Our starting design is a 64-residue minibinder, and the prediction cannot say with confidence how it sits on its target, an HTH tetR-type domain-containing protein from Betaproteobacteria. Nothing here has been measured in a lab: every structure and every change in binding is computed.

The target: MNAQPDAPRTPRDPEKTRDRILDAAQALILEAGFSATTVDAVVGRAGITKGAFFHHFASKAALAHAVIERFAEWDRKMLEQMVVRAERIASDPLQQLLTLLALYEEVFETQGDPSSGCLFASYIYEKKLFGPETIDVLRGSVREWRRVMRHRLELVLVKYKARREVDLDTLADLFYSLTEGAYVMTKTLDDRRLLARQTRELRNYFELLFEPR

The starting binder: RVFVFFLQIKFKFYFVFLDDDDGDDELSEDSTLTIISSSSNDDIDDDTLKKIKKKVKKLLKKRK

Each mutant is made from, and compared with, the best binder so far, which we call the parent.

With F11D/K12R, predicted binding goes up sharply, and a definite pose emerges. The binder's D11, in a loop, rests against target D23 and A27 and forms a salt bridge with target R45. Next door on the second strand, R12 pairs with target D23, despite lying near the positive target R70. These matched charges plausibly fix the binder in place, though neither mutation can take sole credit. This mutant becomes the parent.

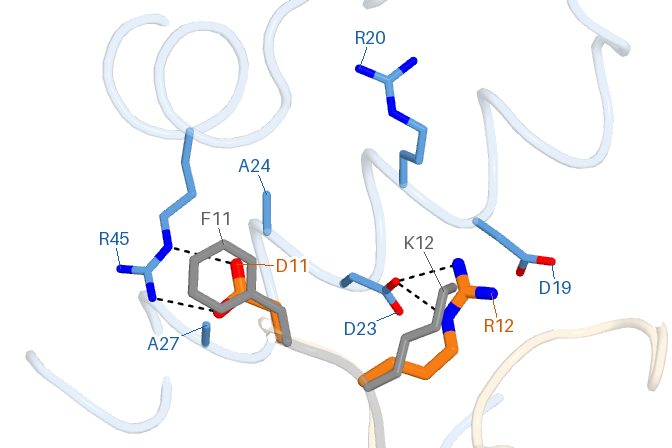
F11D/K12R near target D23, A27 and R45, with old side chains in gray, new ones in orange and target residues in blue. In every panel, a dashed line is a polar contact in that particular model; the text follows the consensus of the predictions, so the two can differ.

The bottom line on R1K/D11T is much poorer predicted binding. On the first strand, lysine fails to keep the salt bridge that R1 makes with target E106. Neutral T11 still touches target D23 but lets go of A27 and R45. Losing two charge pairs probably explains the drop, and the parent stays.

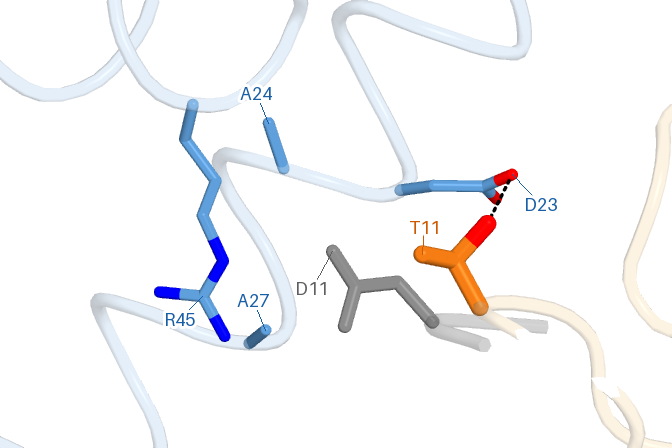
D11T beside target D23, A27 and R45.

According to the prediction, D11E/Y14D binds far worse than the parent. No reliable pose remains to inspect. A longer acid at position 11 might fit poorly against target R45, or a charge might be unwelcome on the second strand, where Y14 only grazes target W74.

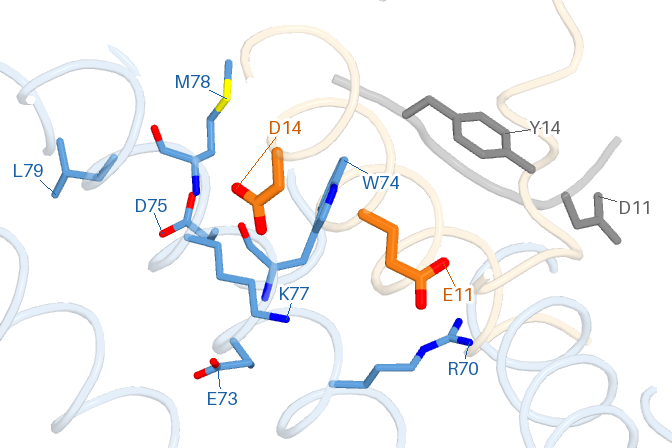
D11E/Y14D laid onto the parent's pose, with target R70, E73, W74 and M78.

The F6V/D19V form of the binder is expected to grip less tightly. On the first strand, the smaller V6 keeps target W74 and V107 but loses Q111 and a backbone hydrogen bond to T110. On the second, V19 cannot replace the aspartate's salt bridge to target R85. Either loss could matter, and we keep the parent.

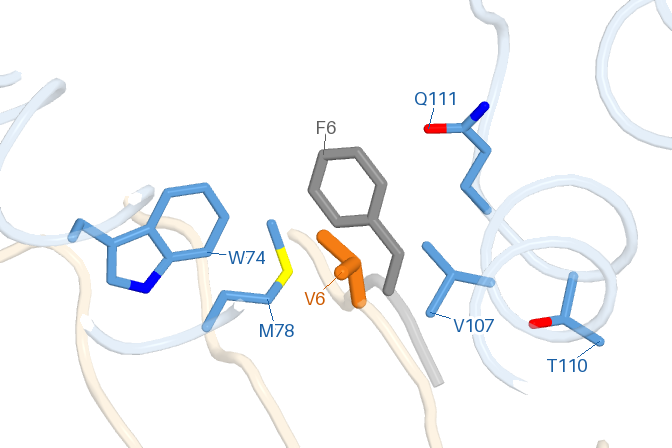
F6V among target W74, V107, T110 and Q111.

What happens to predicted binding with F6M/S37P is that it goes up. The binder's M6 lies against target W74 and Q111, giving up the V107 contact and the T110 backbone bond. On the third strand, position 37 just brushes target W74 both before and after. Elsewhere, binder N41 gains contact with target E15 and a backbone hydrogen bond to target D19. Proline may shape the following loop, but the contacts don't settle the cause. Both mutations join the parent.

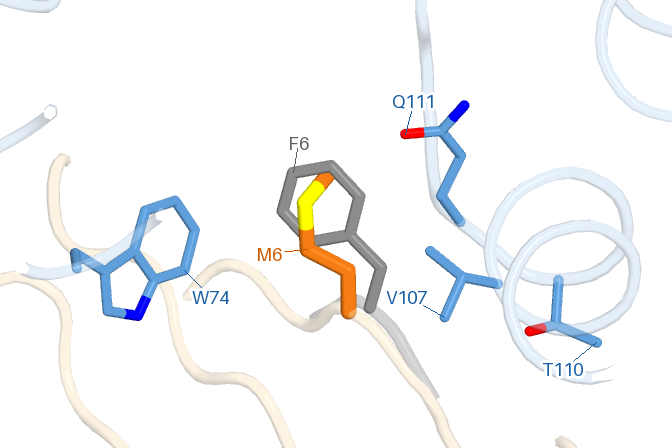
F6M with target W74, V107, T110 and Q111.

For F15V/S40D, the upshot is essentially unchanged predicted binding. On the second strand, V15 touches target W74 and M78, as the phenylalanine does. In the loop, D40 gains a salt bridge to target R18 but puts its negative charge near target D19, so the effects may cancel. Neither mutation is kept.

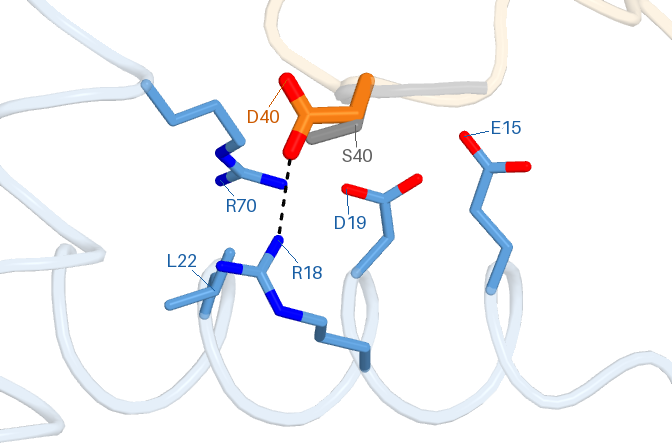
S40D near target R18, D19 and R70.

The prediction has F13L/S38N binding about as well as the parent. Leucine preserves the second strand's hydrophobic contact with target W74, and the loop's N38 adds a hydrogen bond to target Q26. Farther along, binder S39 and N41 lose their contacts, perhaps offsetting the gain. The parent stands.

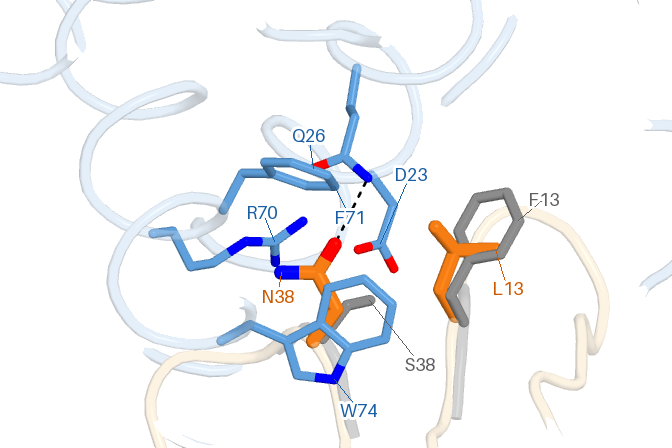
F13L/S38N with target Q26, R70 and W74.

The S38N/K51E mutant is modelled to hold on about as tightly as the parent, and is set aside. The binder's N38 again reaches target Q26, this time without the backbone bond to target R70. Position 51, on the binder's helix, makes no lasting contact with either charge.

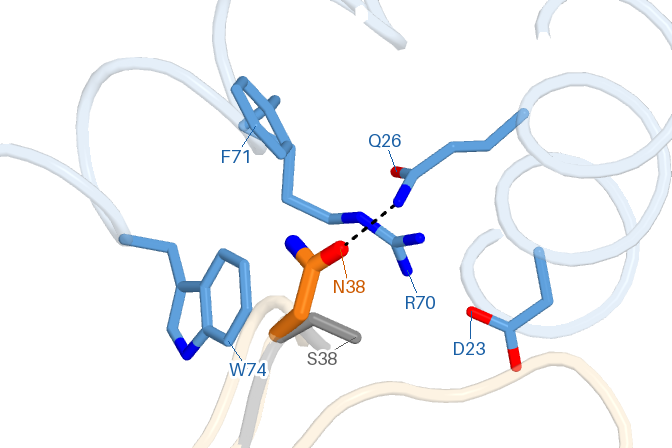
S38N beside target Q26, R70 and W74.

With S38N/S40D, computed binding more or less stays put, as does the parent. The hydrogen bond to target Q26 and the salt bridge to target R18 now appear together, along with the like charge near target D19. Extra polar contacts in this loop seem to buy little.

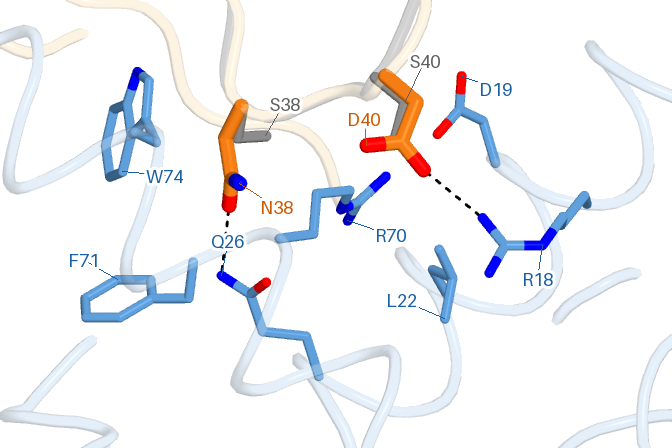
S38N/S40D with target R18, D19, Q26 and R70.

The verdict on R12Y/S38E is far weaker predicted binding. The pose becomes uncertain, so we can only infer why. Tyrosine removes the positive charge that pairs with target D23, while glutamate puts a longer, negative side chain where serine nestles against target W74.

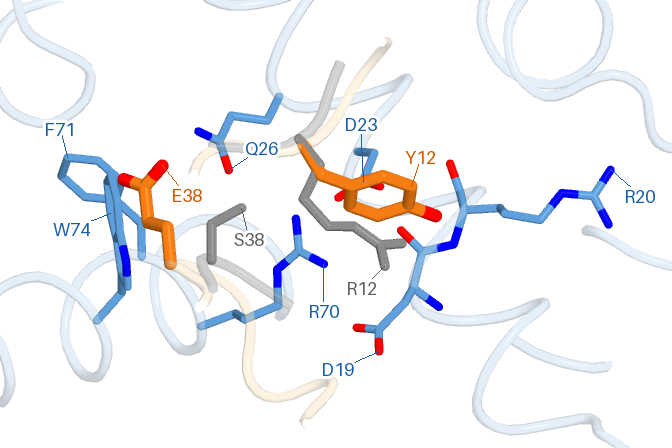
R12Y/S38E overlaid on the parent's pose, with target D23, R70 and W74.

Going by the prediction, M6L/S38H binds worse than the parent. Yet both residues gain contacts: L6 adds target V107, and H38 hydrogen-bonds to target Q26 while leaning on R70, F71 and W74. Binder S39 and N41 disengage, but that also happens in neutral mutants, so the contacts leave this decline unexplained.

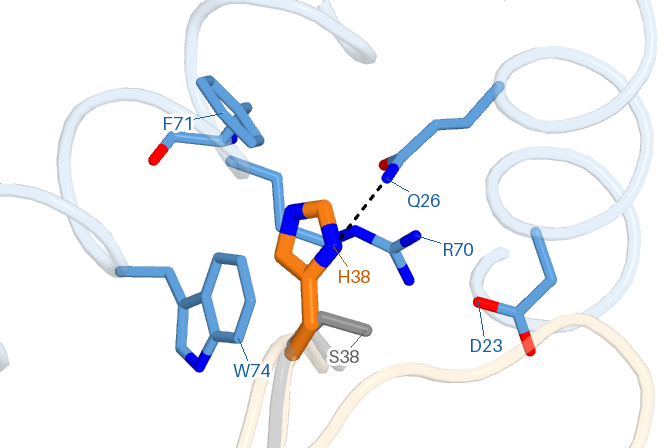
S38H among target Q26, R70, F71 and W74.

The V4N/D19E form is predicted to have a much looser grip. In the parent, V4 on the first strand sits against a hydrophobic patch of target M82, L103 and V107. Asparagine gains hydrogen bonds but loses M82, and burying its polar amide may be costly. The binder's E19 keeps the salt bridge to target R85 and adds one to R88, without rescuing the mutant.

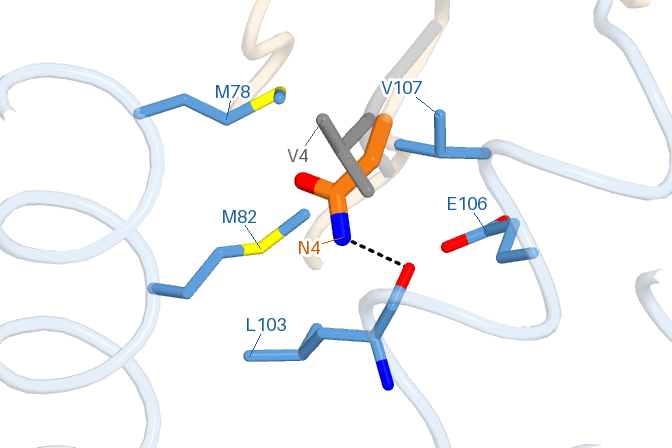
V4N against target M82, L103, E106 and V107.

With V4I/T34R, predicted binding falls steeply. The binder's I4 touches the same patch as valine, though its extra bulk could matter. On the third strand, R34 trades threonine's hydrogen bond to target R85 for one to target Q81, and brings a positive charge close to R85. Repulsion is a likely contributor, and binder F17 and I36 also lose some packing.

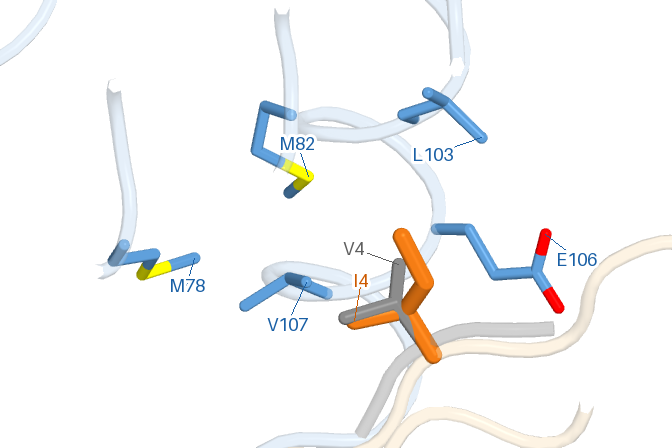
V4I with target M82, L103 and V107.

The bottom line for D11F/D19E is a large loss of predicted binding. The restored F11 touches target D23, A27 and R45 but cannot form a salt bridge, which suggests that charge matters more than bulk here. Binder E19 again pairs with target R85 and R88, but both mutants carrying it fare badly, so it may share the blame.

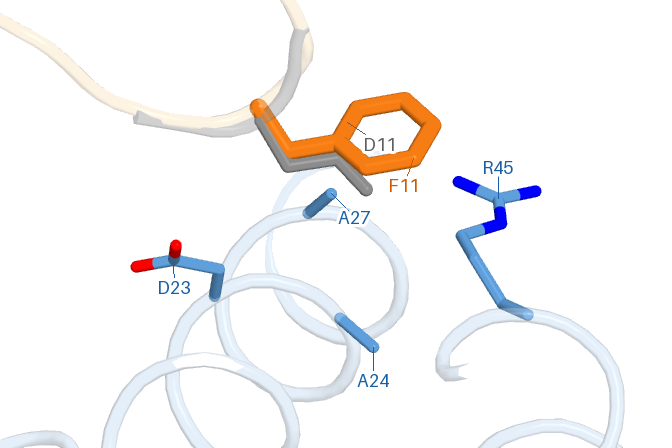
D11F next to target D23, A27 and R45.

According to the prediction, Y14L/N41M binds much less well than the parent. Position 14 still only skims target W74, while M41 shifts from target E15 to K16 and keeps its backbone bond to target D19. The damage may be indirect, since binder R12 loses its salt bridge to target D23.

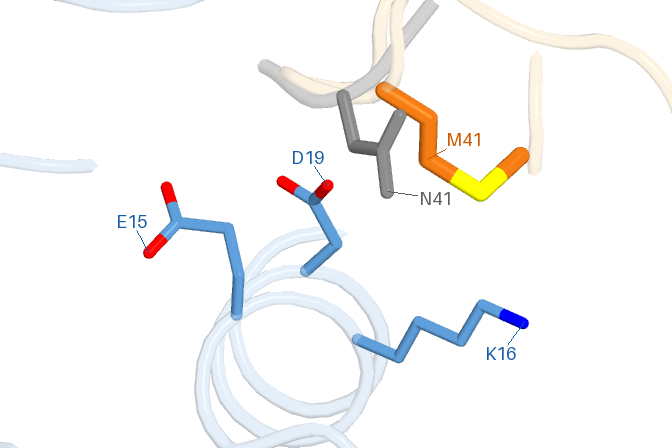
N41M near target E15, K16 and D19.

The F5D/I36V binder is expected to grip far less tightly, and it has no dependable pose. In the parent, F5 on the first strand lies against target T110, and I36 on the third meets target K77 and Q81. Charging one side chain and shortening the other probably undermines that packing.

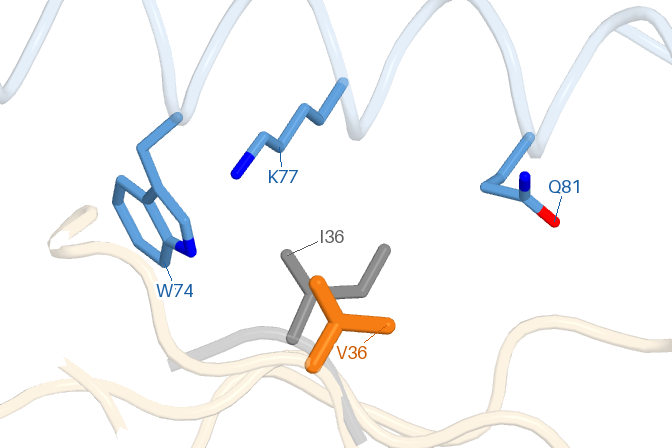
I36V placed on the parent's pose, with target W74, K77 and Q81.

The best design overall is F6M/F11D/K12R/S37P, with a confidently modelled interface and far better predicted binding than the start.

Its sequence: RVFVFMLQIKDRFYFVFLDDDDGDDELSEDSTLTIIPSSSNDDIDDDTLKKIKKKVKKLLKKRK

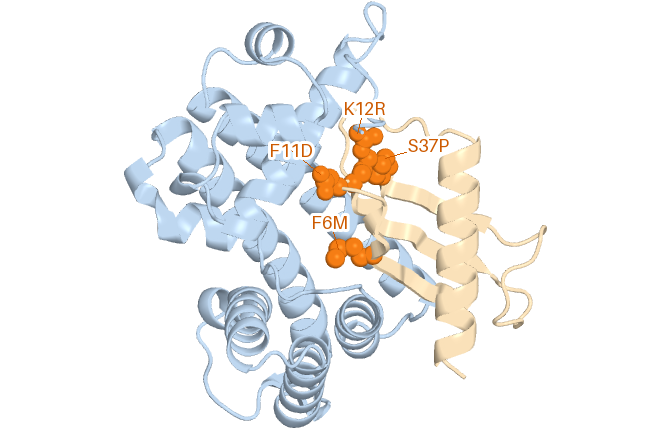
The final complex, with the target in pale blue, the binder in pale orange and side chains that differ from the start as orange spheres.

So what does this target want? The predictions favor strands with a hydrophobic face. Binder V4 meets target M82, L103 and V107, while binder M6, F13, F15 and F17 together cover target W74, M78 and M82. Binder F5 and I36 add further packing. Smaller hydrophobic residues appear tolerable at 13 and 15, and methionine at 6 is favored together with proline at 37.

Around that face, the predictions favor complementary partners: aspartate at binder position 11 for target R45, arginine at 12 for target D23, and aspartate at 19 and threonine at 34 for target R85. New polar contacts from binder positions 38 and 40 bring no clear benefit. Because the mutations come in pairs, individual warnings are tentative, but the predictions argue against polar or charged residues at binder positions 4 and 5, a positive charge beside target R85, and anything that breaks the salt bridges of binder D11 and R12.